Design review of an antibody Fv against an archaeal GYD domain protein

The target was a GYD domain-containing protein from Archaea, possibly one domain of a longer chain. The site covered two helices, a strand and nearby loops, including the N-terminal segment.

Target sequence: MWLQMPFFVSLAKWRTKPTKDMVQQADRLWNKFRDEGGKVVSAYWTIGRYDAVVTIEAPSEKAALKALMRWGDLLHTETLVAIPRDEAVKLLE

Starting Fv: VH: QVQLVQSGAEVKKPGSSVKVSCKASGYTFTDHLIHWVRQAPGQGLEWMGIIIPEDDSTYYNQRFKGRVTITADESTSTAYMELSSLRSEDTAVYYCARPLPGTLSFAYWGQGTLVTVSS VL: DIVMTQTPLSLSVTPGQPASISCRSSQSLLDVFGTQLLHWYLQKPGQSPQLLIYKASNRASGVPDRFSGSGSGTDFTLKISRVEAEDVGVYYCMQSDQLPYTFGQGTKLEIK

Predicted starting complex, target first:
């Protein structure tokens, strides 16, 4: 039983130069994620070491991994399990 | 085609529990979430929770905290919603619903199950 | 939770006349992909709800083109260009941007 959906922060780099067709494919993958109970909380293309940073909310770690694995041909990802600041502060006595 | 068929109406006493079934057909049961929505007589719709049948993950509307349990049985393509510690305000029609892929909207609804809680 | 407010709560319309129903959310329903996660349902007397409009403006399969949806952000409108007797029922908006999903209070449409 879970009472709240866990959050994940994914740091991504394109495997190849991105194209508009790849963006359309990515949009279809996000639709599938949302159909499975996920939400994209924020998404940015970034300058520097990473090309994108995405925050997602998913029903489980398994659901998050399943969604992120679909991106394997397009992106290298590093994904962090995340807790909102307000919830994390409650862990301090 | 896609069909959600629910169990029949129930009459319950306060403090008891009810378990409503929702049998899915016409699609691969584990490919889509099942949502539960209720409607008190003459009132609007209230979302209760979801289950991911693939791994039995659930998320509940916090207003039902501790009283609602949603389960799924892949072998029978059936989802269940159990509501415990029933009160008279739980008298309602209970629906299961499945989203339309890619839209996050409920295109498929069960026929509804009336649960009457009376003292 | 996102609060959904419908107006009017009741609407009485002469057959053949237009009708308009408003839905307002307490926060924007625009996702990061530019999608408005607002949907409309009709519940005819004695029936389960049925999907009319998804993502603010897309008609569901089999829905007549006299139904249209519009709006963005926090303000959304369902319009019926010419009301027919079969359109009687209660109309609900629903947001699916954030769990828990929430519905408007409903708008009862009646024929004069």
């Amino acid at each position: 039983m879970w009472l709240q959906m866990p959050f994940f922060v994914s740091l991504a780099k394109w495997r190849t130069k991105p194209t508009k067709d790849m963006v359309q494919q990515a949009d279809r993958l996000w639709n599938k994620f949302r159909d499975e109970g996920g939400k994209v909380v924020s998404a940015y293309w970034t300058i520097g070491r990473y090309d994108a940073v995405v925050t997602i909310e998913a029903p489980s770690e398994k659901a998050a991994l399943k969604a992120l694995m679909r991106w394997g041909d397009l992106l290298h990802t590093e994904t962090l399990v995340a807790i909102p600041r307000d919830e994390a502060v409650k862990l301090l006595e | 085609q896609v069909q959600l068929v629910q169990s029949g109406a129930e009459v319950k006493k306060p403090g008891s529990s009810v378990k409503v079934s929702c049998k899915a057909s016409g699609y691969t049961f584990t490919d889509h979430l099942i949502h539960w929505v209720r409607q008190a007589p003459g009132q609007g719709l209230e979302w209760m929770g979801i289950i991911i049948p693939e791994d039995d993950s659930t998320y509940y509307n916090q207003r039902f905290k501790g009283r609602v349990t949603i389960t799924a049985d892949e072998s029978t393509s059936t989802a269940y919603m159990e509501l415990s510690s029933l009160r008279s305000e739980d008298t309602a029609v209970y629906y299961c619903a499945r989203p339309l892929p890619g839209t996050l909207s409920f295109a498929y609804w069960g026929q509804g199950t009336l649960v009457t809680v009376s003292s | 939770d996102i609060v959904m407010t419908q107006t009017p709560l009741s609407l009485s319309v002469t057959p053949g006349q237009p009708a308009s129903i408003s839905c307002r959310s307490s926060q924007s329903l625009l996702d990061v992909f530019g999608t408005q996660l607002l949907h409309w349902y009709l519940q005819k007397p004695g029936q389960s709800p049925q999907l009319l409009i998804y993502k603010a403006s897309n008609r569901a399969s089999g829905v007549p083109d006299r139904f249209s949806g519009s709006g963005s952000g926090t303000d959304f409108t369902l319009k019926i260009s010419r009301v027919e007797a079969e359109d009687v029922g209660v109309y609900y908006c629903m947001q699916s941007d954030q769990l828990p999903y929430t519905f408007g209070q409903g708008t009862k449409l009646e024929i004069k």

All structures and effects on binding described here came from computation, and none was measured. Residues are numbered sequentially along each chain, and those marked heavy or light belong to the antibody. Each step was compared with the parent sequence, the best design up to that point, and its mutations were kept only if it ranked higher.

Step 1. Light Q98D changed a CDR-L3 glutamine that grazed target Lys39. The variant ranked about level with the parent sequence. The aspartate formed a salt bridge with Lys39 but also lay near target Glu57, so attraction and repulsion may have cancelled.

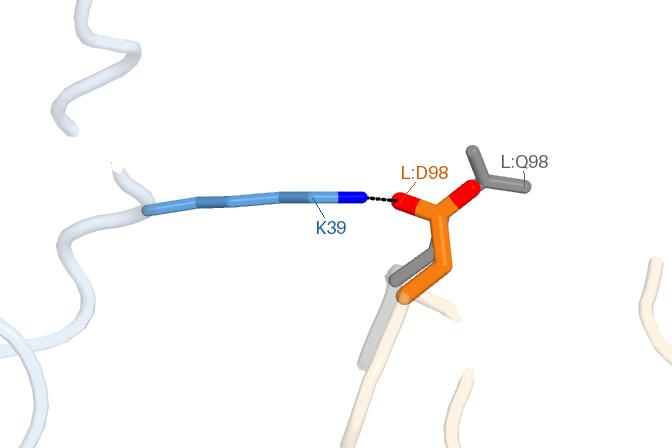
Light Q98D beside target Lys39, with the old side chain in gray, the new one in orange and the target in blue. These views use one predicted model apiece and draw its polar contacts as dashes; a bond that most other predictions lack is treated as absent in the text.

Step 2. Light D31N + V32A + F33Y altered three consecutive CDR-L1 residues. Asp31 had formed a salt bridge with target Arg34, Val32 had rested on target Val40 and Ser42, and Phe33 had covered target Trp30, Arg34 and Val40. The combination ranked far lower. No reliable pose emerged; losing a charge pair and nonpolar contact together was a plausible cause, though no single mutation could be blamed.

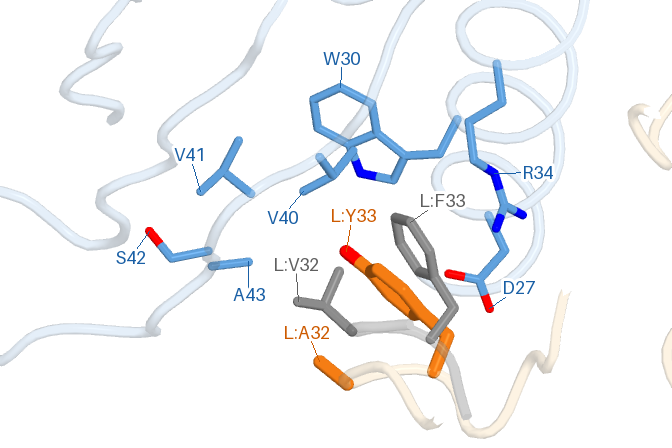
Light V32A + F33Y laid onto the parent's pose, near target Trp30, Arg34, Val40 and Ser42.

Step 3. Heavy L33K put lysine in place of a CDR-H1 leucine lying against target Asp35 and Glu36. It ranked far lower, and the complex could not be modelled with confidence. Despite the acidic neighbours, the position may have been too enclosed for a long, charged side chain.

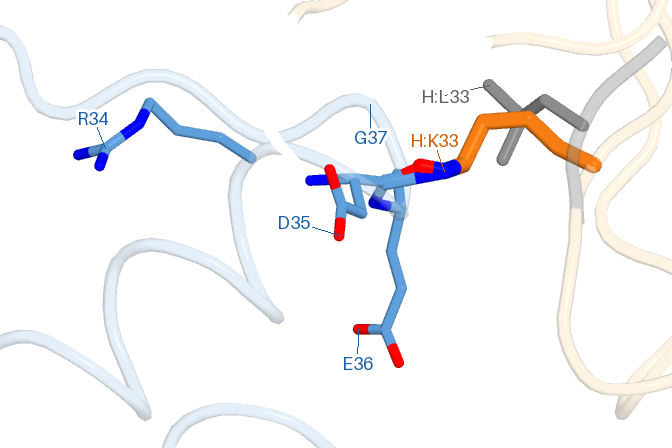
Heavy L33K with target Arg34, Asp35, Glu36 and Gly37.

Step 4. Light K55N replaced a CDR-L2 lysine that had no consistent contact with the target. The rank hardly moved. Asparagine made no lasting contact either. Elsewhere, heavy Trp47 and light Leu99 reached target Trp2, and heavy Tyr59 hydrogen-bonded to the backbone of target Pro59, without evident benefit.

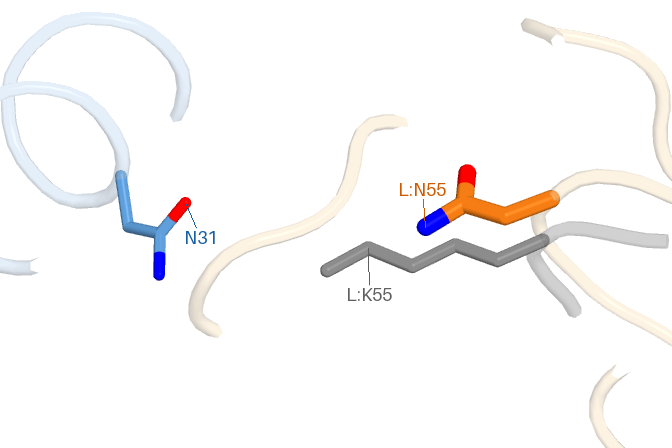
Light K55N and target Asn31.

Step 5. Light D31W exchanged the aspartate paired with target Arg34 for tryptophan. This variant ranked far lower than the parent sequence, and its placement was uncertain. All three chemical changes, from acidic to neutral, small to bulky and polar to hydrophobic, could have mattered, but the lost salt bridge would also fit step 2.

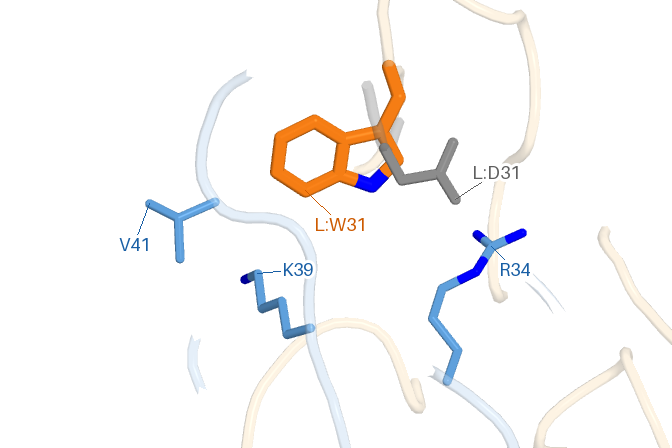
Light D31W laid onto the parent's pose, with target Arg34, Lys39 and Val41.

Step 6. Heavy L33F + E54D was combined with light D97E. Heavy Leu33 had touched target Asp35 and Glu36, heavy Glu54 had paired with target Lys66, and light Asp97 had held target Lys39 through a salt bridge and a backbone hydrogen bond. The result ranked far lower, with no dependable pose. Both charges were preserved, which suggested a problem of bulk or reach that could not be traced to one position.

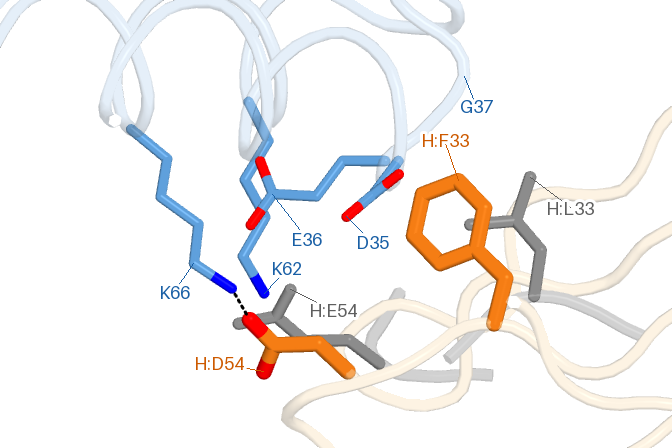
Heavy L33F + E54D near target Asp35, Glu36, Lys62 and Lys66.

Step 7. Heavy I52T + S57G came with light D31S. The two CDR-H2 residues had only brushed target Glu36 and Ser60, respectively, while light Asp31 had paired with target Arg34. Together they ranked far lower, and the binding geometry was unresolved. Removal of light Asp31 was again a suspect, although the heavy mutations may have contributed.

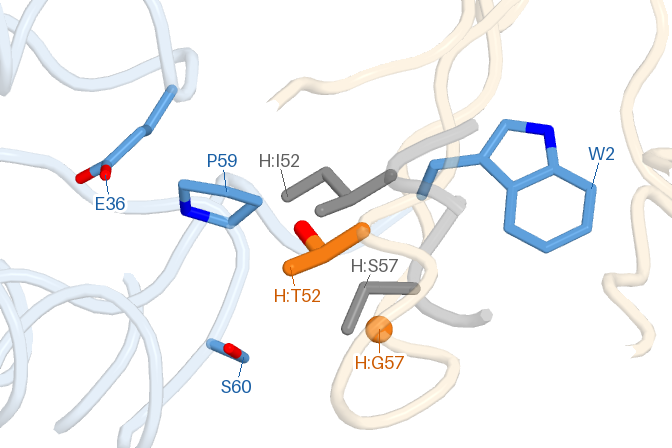
Heavy I52T + S57G with target Trp2, Glu36, Pro59 and Ser60.

Step 8. Heavy D55K reversed the charge of a CDR-H2 residue resting against target Lys62. The ranking was essentially unchanged. The lysine lay against target Ser60 instead, suggesting that this position did not depend on a negative charge.

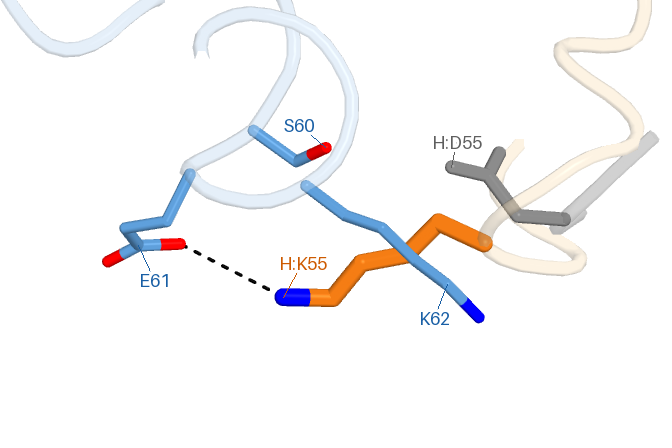
Heavy D55K beside target Ser60, Glu61 and Lys62.

Step 9. Light F33M replaced the ring that covered target Trp30, Arg34 and Val40. It ranked alongside the parent sequence. Methionine kept only the Trp30 contact, so a flexible nonpolar side chain appeared sufficient.

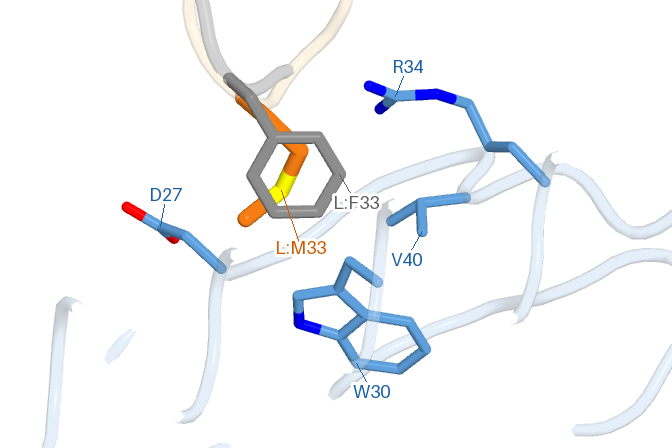
Light F33M among target Asp27, Trp30, Arg34 and Val40.

Step 10. Light V32Y enlarged the residue sitting on Val40 and Ser42 of the target strand. The variant ranked lower and gave no trustworthy pose. Tyrosine was probably too large for the place valine had occupied.

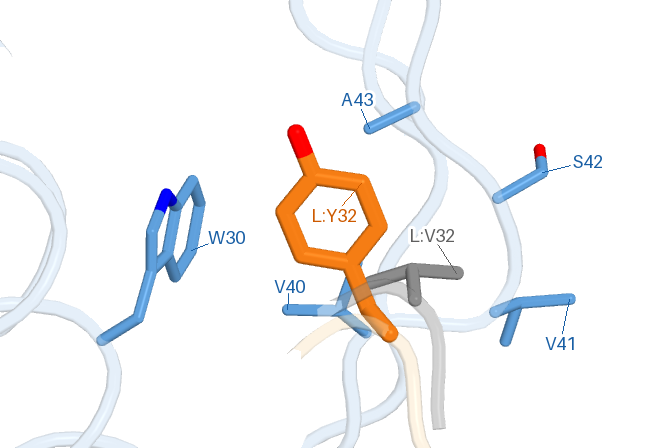
Light V32Y with target Trp30 and the stretch from Val40 to Ala43.

Step 11. Heavy Y59Q substituted glutamine for a CDR-H2 tyrosine in contact with target Met5. There was no real change in rank. Glutamine still touched Met5, and heavy Asp55 gained a hydrogen bond to target Ser60, so the aromatic ring seemed dispensable.

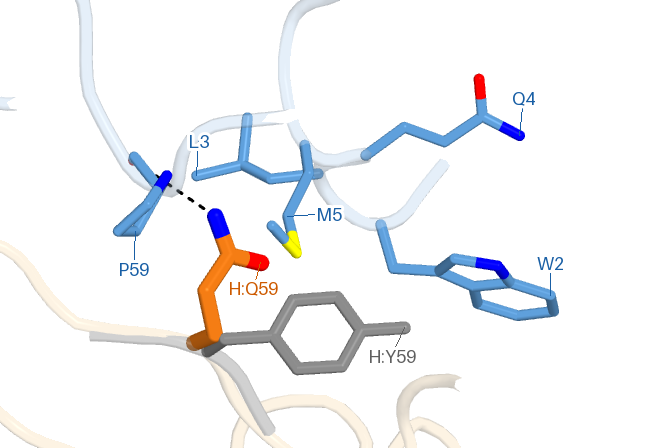
Heavy Y59Q near target Trp2, Met5 and Pro59.

Step 12. Light L37D + D97L + L99F changed a leucine at the edge of target Arg34, the aspartate holding target Lys39, and a leucine against target Met5. This set ranked far lower. Its contacts could not be assigned reliably. Loss of the Lys39 salt bridge was one possible reason, inseparable from the other two changes.

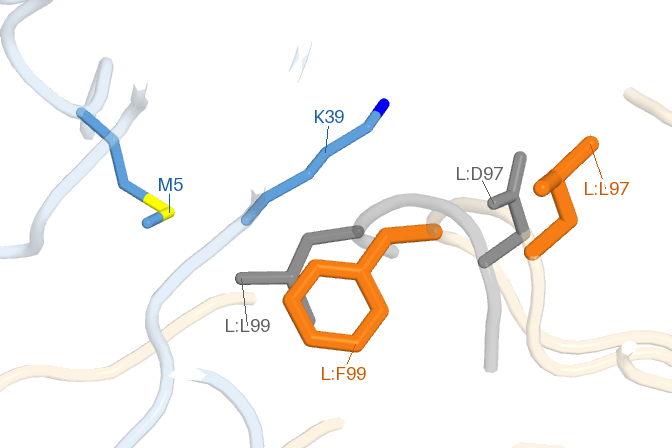
Light D97L + L99F with target Met5 and Lys39.

Step 13. Heavy D55Y + P101S was combined with light T35D. Heavy Asp55 had rested on target Lys62, while heavy Pro101 in CDR-H3 and light Thr35 in CDR-L1 had only skimmed target Asp35 and Arg34, respectively. The variant ranked higher and became the parent sequence. The tyrosine spread over target Lys62, Ala63 and Lys66, the serine hydrogen-bonded to target Asp35, and the new aspartate formed a salt bridge with target Arg34. Any of these may have helped. Together they apparently outweighed a lost contact between light Leu99 and target Met5, and the approach of light Lys55 to the similarly charged target Arg34.

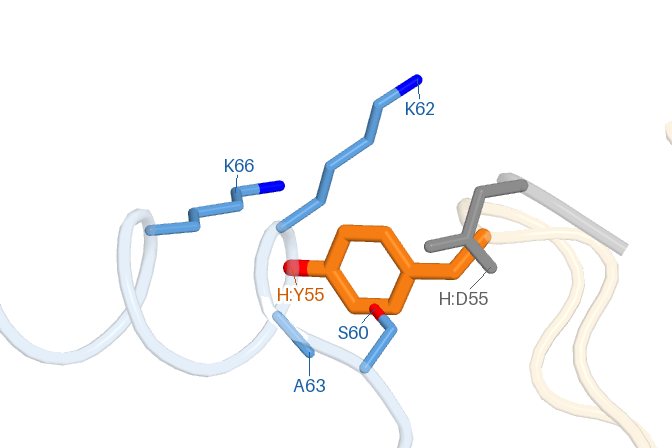
Heavy D55Y beside target Ser60, Lys62, Ala63 and Lys66.

Step 14. Heavy P99L changed a CDR-H3 proline that made no sustained target contact. It ranked higher and was carried forward. Leucine reached target Asp35, plausibly filling unused space beside the helix. Heavy Ser57 also gained a hydrogen bond to target Ser60 and light Leu99 regained target Met5, while heavy Ser101 lost its bond to target Asp35.

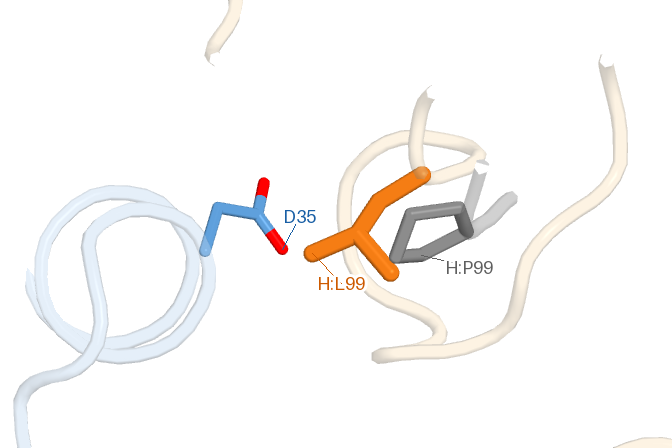
Heavy P99L and target Asp35.

Step 15. Heavy L33P replaced the CDR-H1 leucine, which by then lay against target Glu36 alone. The variant ranked far higher and became the parent sequence. Proline kept that contact, heavy Ile50 and Ile52 closed onto Glu36 too, and heavy Glu54 gained a salt bridge with target Lys32. The backbone hydrogen bond from heavy Gly102 to target Asp35 was lost. A compact residue probably let CDR-H2 settle closer to the helix, consistent with the results for lysine and, less directly, phenylalanine here.

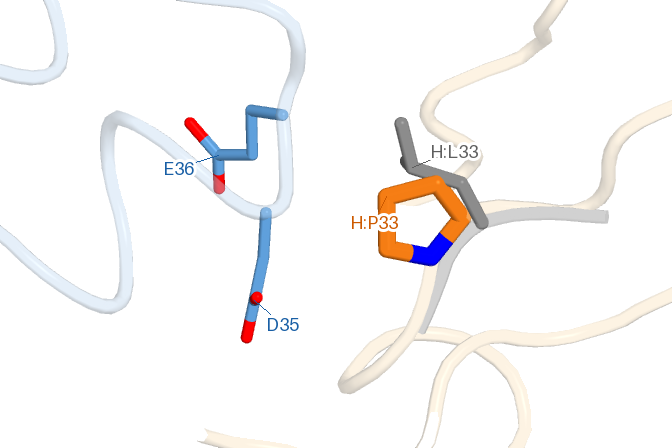
Heavy L33P beside target Asp35 and Glu36.

Step 16. Heavy Y59W enlarged the ring that now touched target Met5 and Pro59. It ranked about the same and was not kept. Tryptophan met the same residues, and this result, like step 11, suggested a tolerant position.

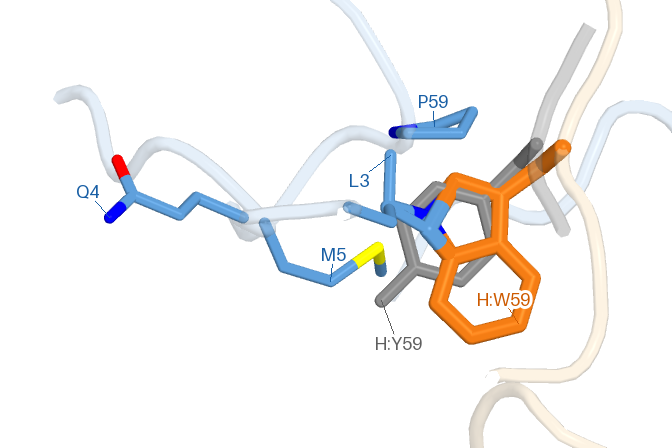
Heavy Y59W with target Leu3, Gln4, Met5 and Pro59.

The best design overall came from step 15. It carried heavy L33P + D55Y + P99L + P101S and light T35D, ranked far higher than the start, and had a confidently predicted interface.

Final Fv: VH: QVQLVQSGAEVKKPGSSVKVSCKASGYTFTDHPIHWVRQAPGQGLEWMGIIIPEYDSTYYNQRFKGRVTITADESTSTAYMELSSLRSEDTAVYYCARLLSGTLSFAYWGQGTLVTVSS VL: DIVMTQTPLSLSVTPGQPASISCRSSQSLLDVFGDQLLHWYLQKPGQSPQLLIYKASNRASGVPDRFSGSGSGTDFTLKISRVEAEDVGVYYCMQSDQLPYTFGQGTKLEIK

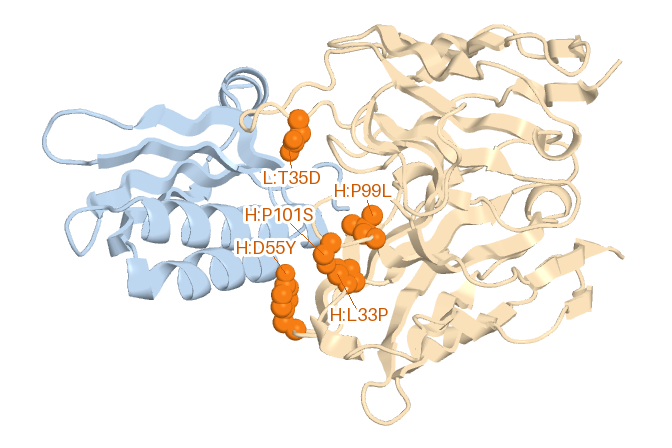
The whole final complex, with the target in pale blue, the antibody in pale orange and side chains that differ from the start as orange spheres.

The predictions favored a close fit around target Asp35 and Glu36, with compact proline at heavy 33, leucine at heavy 99, and heavy Ile50 and Ile52 alongside. The proline and leucine had the clearest support, since each was tested alone. Acidic side chains suited the surrounding basic residues: light Asp31 and Asp35 for target Arg34, light Asp97 for target Lys39, and heavy Glu54 for target Lys32, Lys66 and Arg70. Heavy Tyr55 lay along target Lys62, Ala63 and Lys66 and hydrogen-bonded to target Glu36, although its benefit, like that of light Asp35, was never isolated.

The modelled interface also favored a small nonpolar residue at light 32 against the target strand, and phenylalanine or methionine at light 33 against target Trp30. Heavy 59, light 55 and light 98 accepted the substitutions tried without gain. The predictions argued against lysine at heavy 33, tyrosine at light 32 and giving up light Asp31. On the weaker evidence of combined mutations, they also discouraged a bulky ring at heavy 33 and changes to light Asp97.